# An antibody Fv against TonB, change by change

The starting design is an antibody Fv that sits across a helix and a neighbouring loop of the energy transducer TonB from Pseudomonadota.

TonB sequence: METDLQGGGGIGIGGGGAGDERRSWYSRMISRQLEDELKRAKRLQGKDYRVVAQIWFGPTGAVSRVQLDKGTGDVELDEALRQEIMQVTLREVLPGDIPQPVRLRVVSR

Starting Fv: VH: EVQLQQFGAELVKPGASVKISCKASGYTFTDYHMDWVKQSHGKSLEWIGDIQPDKGTTVYNQKFKGKATLTVDKSSSTAYMELRSLTSEDTAIYYCARLNMGALAHWGQGTSVTVSS VL: DIVMTQSPSSLSVSAGEKVTMSCKSSQSLDDKNGYPNDLAWYQQKPGQPPKLLISGVSTRQSGVPDRFTGSGSGTDFTLTISSVQAEDLAVYYCQNSDRDNVTFGAGTKLELK

Predicted complex (target, then binder):
């Protein structure tokens, strides 16, 4: 599974300087936790998917909203993806200056 | 300035419980996890667990489940750790530390807990 | 659990010498995308709490002298002090900061000859 934190435009974190390291760190945190949740989800095991998800995080780090940019072509798989992403709670609270929604590529492996 | 205030020493008897505090200042208390770390004399550091102060959600090192209980009081910006059923193995210095981006950049001064029969 | 093994357990050096100390993990700290997990180094002087020196394997914290250098990947990490000064005498701990596996090494004590 590959995931990227998107900030400022396109996939991933843009910009230079100290802010880039910080956004890169949060991108890796979110990606790892999302990957772990989806890997554990039995209903996703053995499925092929490649989607971009928009994810909103609440002030406690729990996911509050999920939208897929385009589905997988399988409505049941799309709903399963959304529901499993909704189960994620970040290990560390996401700072308010990280842009939301966070846009991530979600790819099966 | 981020400060984590702990008080110096507790002398307790085996079998008792102790509750130690960590008062935070200089930042928004509910925005950061608070971690707790044990250091026994002449030994390394052991992570006990952390608490997310806004919701009170805790994660514990499995070794410390049943031994330690982490709580917060949001109104006083104070984190607490209770250690129960104390034995000589619990004699240590206990630190609170604020988690930021995967590392513990701010530490309290530590509370020394001595369990003596 | 990931075990963090530090070596040597102690070092005795003269001021101005270069010091290298090792931290090895029992499993790779790289994630499945090839990015290293955050590996941190702490300095602890007697009677004081630990002080964070380095996060993310190699990122020096504000106020940490540039004589301190962290490096490594996979299972092998090092802390180097290019020219030891008297104030560097302490115990140094590494930490695996992966979210599910927070563990510390046993420490390397740095002493002056």
């Amino acid at each position: 599974m590959e995931t990227d934190l998107q900030g400022g435009g396109g996939i991933g974190i843009g910009g230079g300087g100290a802010g880039d390291e910080r956004r890169s760190w949060y991108s890796r945190m979110i990606s790892r936790q999302l990957e772990d949740e989806l890997k554990r989800a039995k209903r996703l095991q053995g499925k092929d998917y490649r989607v971009v998800a928009q994810i909103w995080f609440g002030p406690t780090g729990a996911v509050s909203r999920v939208q897929l940019d385009k589905g997988t072509g399988d409505v049941e798989l799309d709903e399963a993806l959304r529901q499993e992403i909704m189960q994620v709670t970040l290990r560390e609270v996401l700072p308010g200056d990280i842009p939301q929604p966070v846009r991530l590529r979600v790819v099966s492996r | 300035e981020v400060q984590l205030q702990q008080f110096g020493a507790e002398l307790v008897k085996p079998g008792a419980s102790v509750k130690i505090s960590c008062k935070a200042s200089g930042y928004t208390f509910t925005d950061y996890h608070m971690d707790w770390v044990k250091q026994s004399h002449g030994k390394s550091l052991e992570w006990i667990g952390d608490i997310q102060p806004d919701k009170g959600t805790t994660v514990y090192n499995q070794k410390f489940k049943g031994k330690a209980t982490l709580t917060v009081d949001k109104s006083s910006s104070t984190a607490y750790m209770e250690l129960r059923s104390l034995t000589s193995e619990d004699t240590a210095i206990y630190y609170c530390a604020r988690l930021n981006m995967g590392a513990l950049a701010h530490w309290g001064q530590g509370t020394s807990v001595t369990v003596s029969s | 659990d990931i075990v963090m093994t530090q070596s040597p357990s102690s070092l005795s050096v003269s001021a101005g010498e270069k010091v290298t100390m090792s931290c090895k993990s029992s499993q790779s700290l790289d994630d499945k995308n090839g990015y290293p997990n955050d590996l941190a180094w702490y300095q602890q002087k007697p009677g004081q709490p630990p002080k964070l020196l380095i996060s993310g394997v190699s990122t020096r914290q504000s106020g940490v002298p540039d004589r301190f250098t962290g490096s490594g990947s996979g299972t092998d990490f090092t802390l180097t002090i290019s020219s030891v000064q008297a104030e560097d005498l302490a115990v140094y701990y590494c930490q695996n900061s992966d979210r599910d596996n927070v563990t510390f090494g046993a420490g390397t004590k740095l002493e002056l000859k």

Numbering is sequential along each chain. Antibody residues carry VH or VL, and all others belong to TonB. CDR-H3 reaches between Trp25 on the helix and Glu92 on the loop. CDR-L1 lies further along the helix, around Arg32, while CDR-H1, CDR-H2 and CDR-L3 gather near Arg91.

All structures and outcomes here are computed predictions, and none has been checked by experiment. Each candidate is made from the best design so far, the parent, and compared with it.

## CDR-H3 and its neighbours on the helix

The first candidate is VH Met101Gly. The methionine rests against TonB Arg22, Trp25 and Tyr26, with its backbone hydrogen-bonded to Trp25 and Glu92. Predicted binding is weaker, and the change is dropped. No reliable pose emerges, but glycine probably gives up nonpolar packing and loosens the loop.

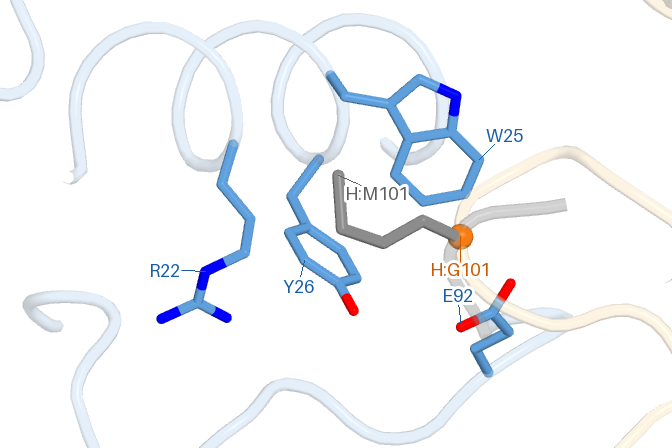
VH Met101Gly, with the old side chain in gray, the new residue in orange, and TonB Arg22, Trp25, Tyr26 and Glu92 in blue. In every panel, a dashed line is a polar contact in that particular model; the text counts only contacts that most of the models share.

The next combines VH Asp31Glu, VH Asn100Asp, VH Gly102Gln and VL Asn33Arg. VH Asp31 grazes Val93, VH Asn100 grazes Tyr26 and Glu92, the glycine backbone bonds to Glu92, and VL Asn33 has no lasting partner. Predicted binding is far stronger, and this becomes the parent.

In a shifted pose, VH Glu31 meets Pro95 and bonds to the Gly96 backbone. VH Asp100 forms a salt bridge with Arg22 and a hydrogen bond with Tyr26, though it lies near the like-charged Glu92. VH Gln102 keeps the backbone bond and adds packing against Trp25. VL Arg33 touches Thr3 and pairs with Glu35 and Asp36, despite nearby Arg32, while VL Asp38 leaves Trp25 and pairs with Arg32. Better charge matching along the helix plausibly contributes, but no change can be credited alone.

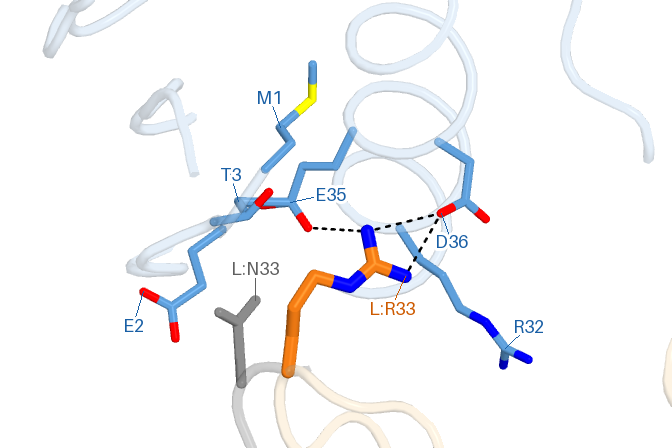
VL Asn33Arg with TonB Thr3, Arg32, Glu35 and Asp36.

On this parent come VH Gln52Arg, VH Asp100Asn, VL Pro36Asp and VL Arg99Lys. The glutamine touches Val93, the aspartate pairs with Arg22, the proline skims Arg28 and Arg32, and the arginine lies against Arg91. Computed binding falls sharply. The Fv cannot be placed with confidence; losing the Arg22 salt bridge is one possible cause.

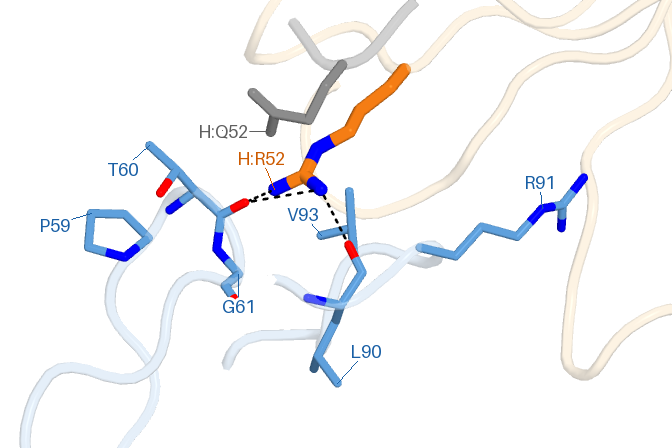
VH Gln52Arg with TonB Thr60, Arg91 and Val93.

Another candidate carries VH Asp100Ser, VL Arg33Asn, VL Asp38Ser and VL Arg99Gly. In order, the old residues engage Arg22, the Glu35 and Asp36 pair, Arg32, and Arg91. The set is expected to hurt badly. Its geometry is uncertain, but these neutral replacements cannot maintain the salt bridges along the helix.

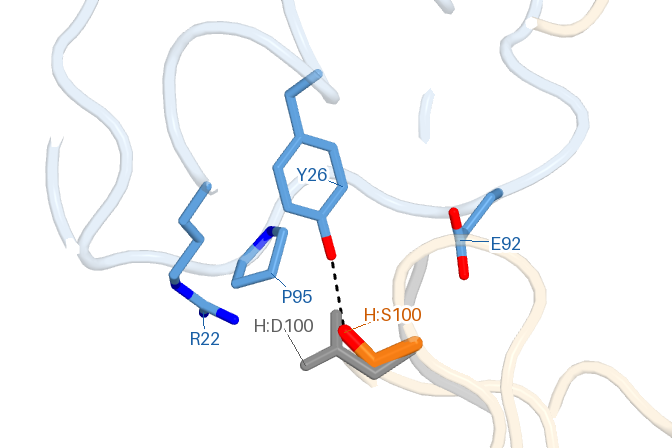
VH Asp100Ser beside TonB Arg22, Tyr26 and Glu92.

Next are VH Tyr32Leu, VL Arg33Ile, VL Tyr35Ser and VL Asp38Ser. VH Tyr32 bonds to Arg22 and touches Pro95, VL Tyr35 spreads along the helix from Arg28 to Glu35, and the charged residues pair with Glu35, Asp36 and Arg32. Predicted binding is much weaker, with no trustworthy pose. Aromatic surface and charge pairing disappear together, and either could matter.

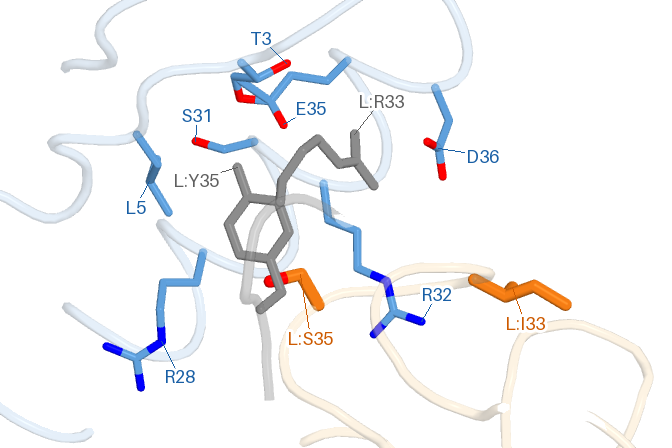
VL Tyr35Ser and VL Arg33Ile laid onto the parent's pose, with TonB Arg28, Arg32, Glu35 and Asp36.

VH Asp100Lys, VH Met101Pro, VL Arg33Asn and VL Arg99Pro alter the CDR-H3 contacts with Arg22, Trp25 and Tyr26, and the VL contacts with Glu35, Asp36 and Arg91. Computed binding goes down steeply. The Fv docks differently: VH Lys100 lies on Trp25, VH Pro101 on Glu21 and Arg22, and VL Pro99 on Met29 and Arg32, while VL Asn33 bonds to Ser27 and Ser31. Reversing the charge facing Arg22 may disfavor the earlier arrangement, as may the prolines.

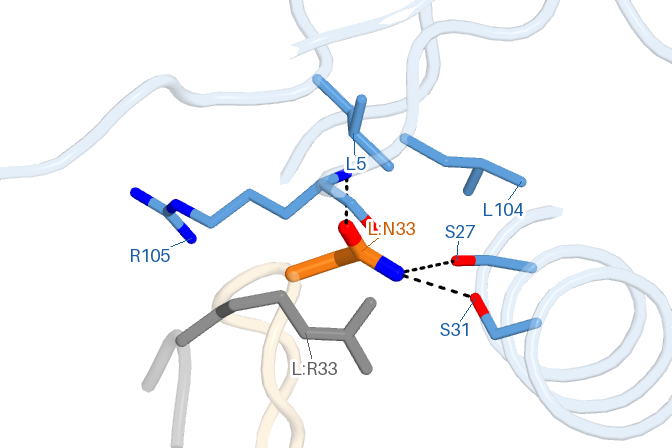
VL Arg33Asn, with the parent laid onto the candidate's pose, near TonB Ser27, Ser31, Leu104 and Arg105.

## Around TonB Arg32, Arg91 and Glu92

Now take VH Asp50Asn, VL Asp31Leu, VL Asp38Asn and VL Arg99Lys. VH Asp50 forms a salt bridge with Arg91, which VL Arg99 also touches, and both VL aspartates pair with Arg32. The result is far weaker predicted binding. No dependable structure results, though removing the counter-charges for these TonB arginines is a likely cost.

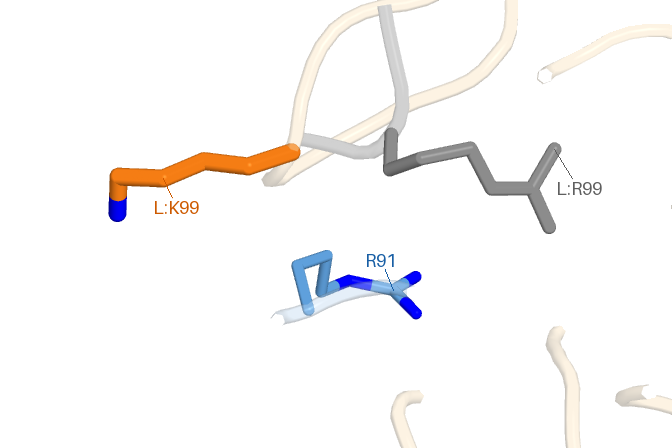
VL Arg99Lys laid onto the parent's pose, beside TonB Arg91.

VH Asp100Glu comes with VL Asp31Tyr, VL Arg33Ser and VL Pro36Ser. The aspartates pair with Arg22 and Arg32 respectively, the arginine pairs with Glu35 and Asp36, and the proline only brushes the helix. Computed binding drops a long way, leaving the pose unresolved. Glutamate preserves the charge at VH 100, but its extra length cannot be judged apart from the CDR-L1 changes.

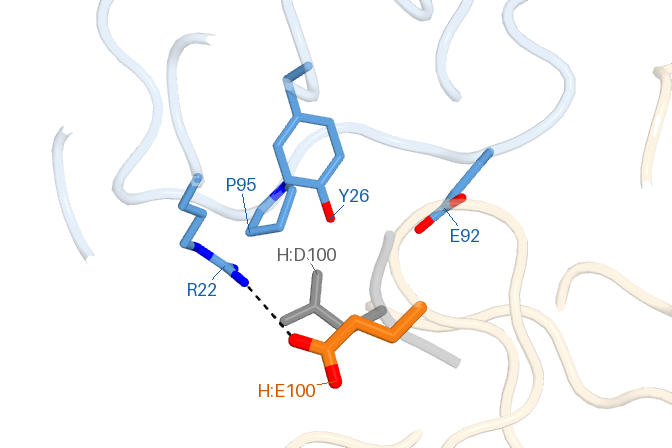
VH Asp100Glu with TonB Arg22, Tyr26 and Glu92.

VH Leu99Val, on its own, shortens a side chain that rests against Glu92. It is expected to hurt considerably. Valine scarcely reaches Glu92, the pose shifts, and VH Met101 loses its backbone bond to Tyr26. Moving VH Asp100 away from Glu92's like charge does not compensate. Leucine's reach and shape probably help seat the whole loop.

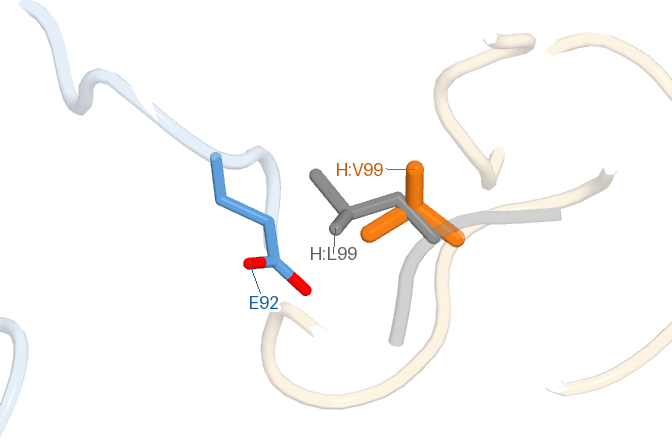
VH Leu99Val next to TonB Glu92.

The following candidate has VH Glu31Ser, VH Leu99Phe, VL Arg33Asn and VL Tyr35Met. The old VH residues meet Pro95, Gly96 and Glu92, and the VL pair meets the helix around Glu35. Predicted binding weakens greatly. Phenylalanine might crowd the leucine's space, but without a reliable pose or an isolated change, that is conjecture.

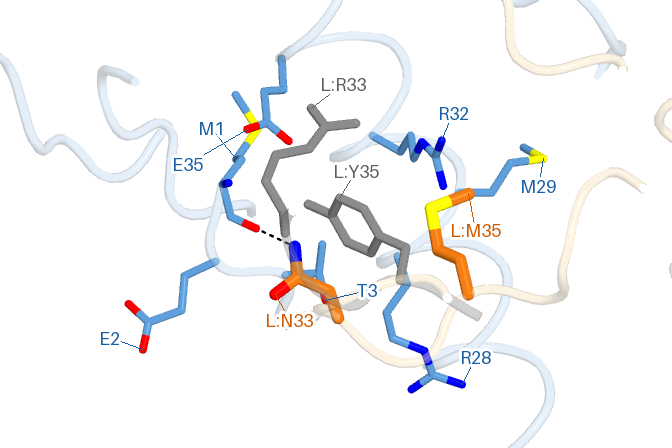
VL Tyr35Met and VL Arg33Asn with TonB Arg28, Arg32 and Glu35.

## From TonB Trp25 to Asp36

VH Met101Val is joined by VL Tyr35Leu, VL Pro36Asp and VL Arg99Trp. The methionine covers Trp25 and Tyr26, the tyrosine covers Arg28 and Arg32, the proline lies at their edge, and the arginine contacts Arg91. Computed binding is far lower, and the placement is doubtful. Short, branched valine may fit the aromatic patch poorly, though the other changes could equally be responsible.

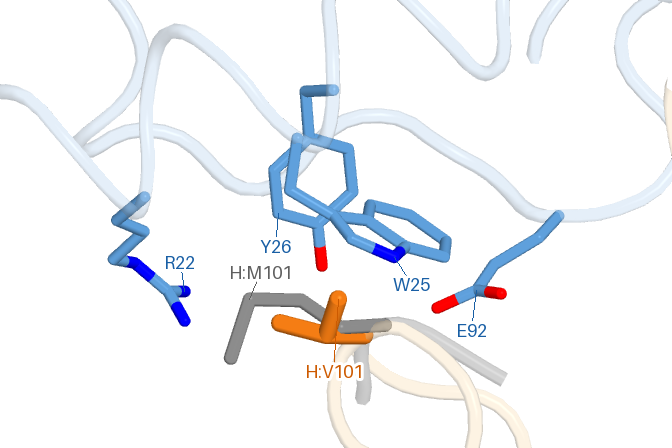
VH Met101Val laid onto the parent's pose, with TonB Arg22, Trp25 and Tyr26.

Then come VH His33Leu, VH Met101Ser, VL Tyr35Gly and VL Asp38Gln. The histidine bonds to the backbone of Arg91 and Val93, while the others hold the helix between Arg22 and Glu35. Together they are expected to hurt severely. There is no convincing pose, but leucine cannot supply histidine's hydrogen bonds, and serine and glycine offer little packing surface.

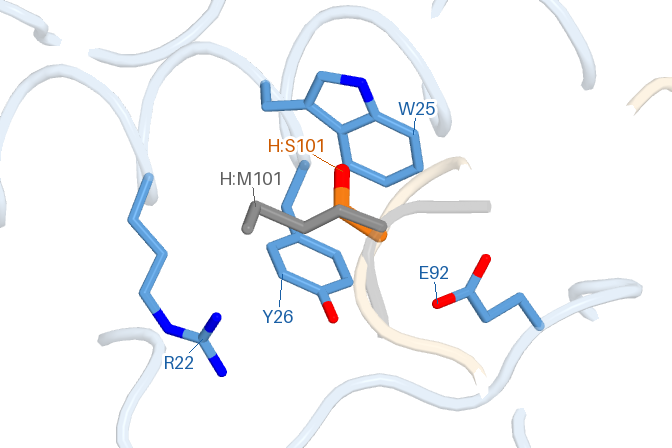
VH Met101Ser laid onto the parent's pose, with TonB Trp25, Tyr26 and Glu92.

Consider VH Glu31Tyr, VH Tyr32His, VL Arg33Tyr and VL Arg99Tyr. Both VH residues touch Pro95, VL Arg33 pairs with Glu35 and Asp36, and VL Arg99 adjoins Arg91. Predicted binding comes out much weaker, with no secure arrangement. Tyrosine cannot replace arginine's charge at the acidic patch, which may be part of the reason.

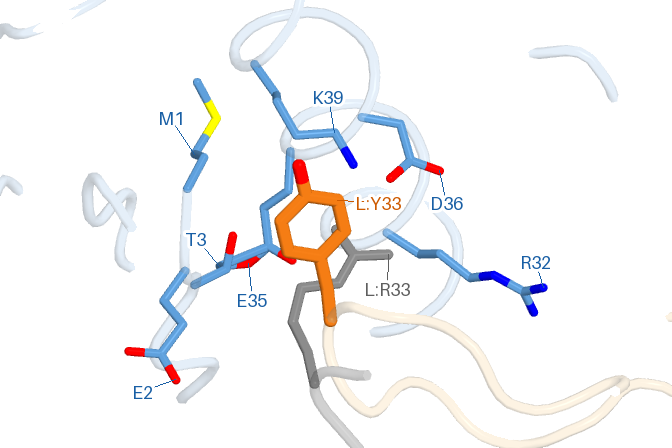
VL Arg33Tyr laid onto the parent's pose, near TonB Arg32, Glu35 and Asp36.

VH Gln52Phe, VH Asp100Pro, VL Arg33Asn and VL Arg99Tyr replace residues facing Val93, Arg22, the acidic patch and Arg91, respectively. Computed binding goes down heavily. The new contacts are uncertain, but lost salt bridges and a proline-constrained CDR-H3 are both plausible causes.

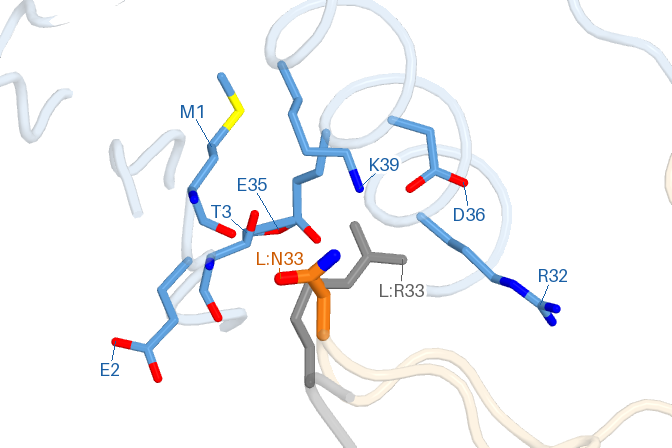
VL Arg33Asn laid onto the parent's pose, near TonB Thr3, Glu35 and Asp36.

## CDR-L3 and CDR-H2 at TonB Arg91

VL Arg99Tyr now appears alone. The arginine lies against Arg91 despite their shared charge, and bonds to it through its own backbone. Predicted binding is far weaker, and no clear pose is found. This change is therefore costly by itself. Arginines can stack against each other, and nearby VH Asp50 may soften their repulsion.

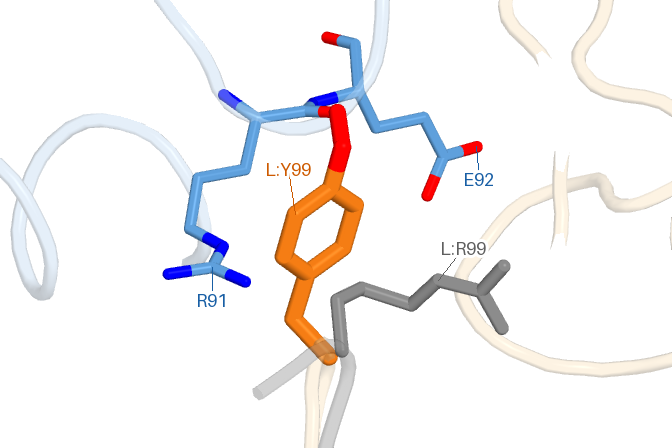
VL Arg99Tyr with TonB Arg91 and Glu92.

VH Val59Pro changes another residue resting against Arg91. Computed binding goes up, and the candidate becomes the parent. Proline keeps that contact, and as the pose shifts, VH Lys55 gains hydrogen bonds to the Leu90 and Arg91 backbone while VH His33 loses its packing against Val93. The rigid ring may position CDR-H2 more favorably.

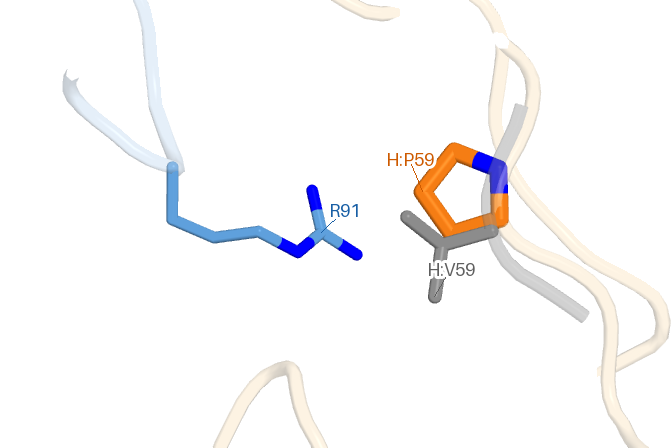
VH Val59Pro beside TonB Arg91.

From that parent, VL Arg99Leu replaces the arginine that still packs and bonds with Arg91. The change is expected to hurt greatly, and the pose becomes unreliable. As with tyrosine, removing the like charge brings no benefit, which suggests that arginine's length or polar tip matters more than the repulsion.

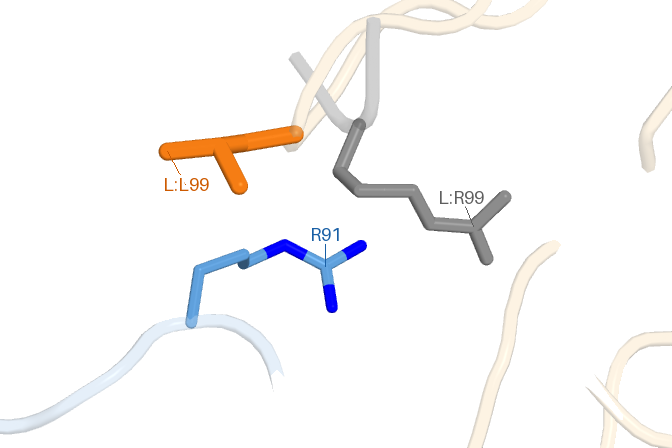
VL Arg99Leu laid onto the parent's pose, beside TonB Arg91.

Another candidate combines VH Asp50Leu, VH Asp54Asn, VL Arg33Tyr and VL Tyr35Phe. VH Asp50 pairs with Arg91, VH Asp54 touches TonB Pro59, VL Arg33 pairs with Asp36, and VL Tyr35 bonds to Glu35 while covering Arg28 and Arg32. Predicted binding is much weaker.

VH Asn54 and VL Phe35 preserve the packing, and VL Tyr33 touches Glu35, but VH Leu50 has no stable partner. The replaced residues' salt bridges and the hydroxyl bond to Glu35 are gone, as is the VH His33 bond to Val93. These losses probably outweigh a new salt bridge from VL Asp100 to Arg91.

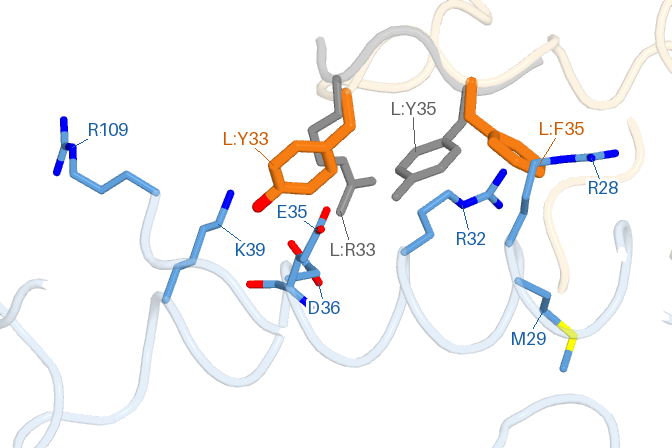
VL Arg33Tyr and VL Tyr35Phe with TonB Arg28, Arg32, Glu35 and Asp36.

## The whole interface

The best design carries VH Asp31Glu, VH Val59Pro, VH Asn100Asp, VH Gly102Gln and VL Asn33Arg. Its interface is modelled with confidence, and its predicted binding is far stronger than the starting design's.

Final Fv: VH: EVQLQQFGAELVKPGASVKISCKASGYTFTEYHMDWVKQSHGKSLEWIGDIQPDKGTTPYNQKFKGKATLTVDKSSSTAYMELRSLTSEDTAIYYCARLDMQALAHWGQGTSVTVSS VL: DIVMTQSPSSLSVSAGEKVTMSCKSSQSLDDKRGYPNDLAWYQQKPGQPPKLLISGVSTRQSGVPDRFTGSGSGTDFTLTISSVQAEDLAVYYCQNSDRDNVTFGAGTKLELK

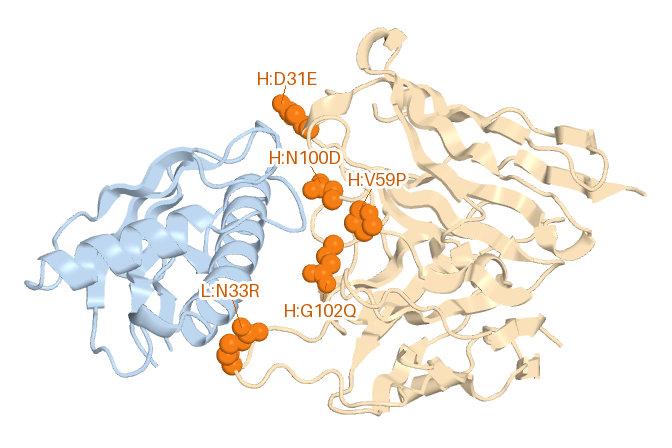
The final complex, with TonB in pale blue, the Fv in pale orange, and side chains that differ from the start as orange spheres.

The predictions favor a binder that holds TonB's helix and loop together. Single changes give the clearest evidence: methionine over glycine at VH 101 against Trp25 and Tyr26, leucine over valine at VH 99 against Glu92, and, beside Arg91, proline over valine at VH 59 and arginine over tyrosine or leucine at VL 99.

Grouped changes suggest, less precisely, that charges should be matched: VH Asp100 to Arg22, VH Asp50 to Arg91, VL Asp31 and VL Asp38 to Arg32, and VL Arg33 to the acidic patch at Asp36. The favored design also has VH Glu31 reaching Pro95 and Gly96, VH Gln102 covering Trp25, and rings that both pack and hydrogen-bond at VH Tyr32, VH His33 and VL Tyr35.

The predictions argue against trimming the nonpolar side chains of CDR-H3, neutralizing several salt bridges at once, or replacing a well-packed residue merely because it lies near a like charge.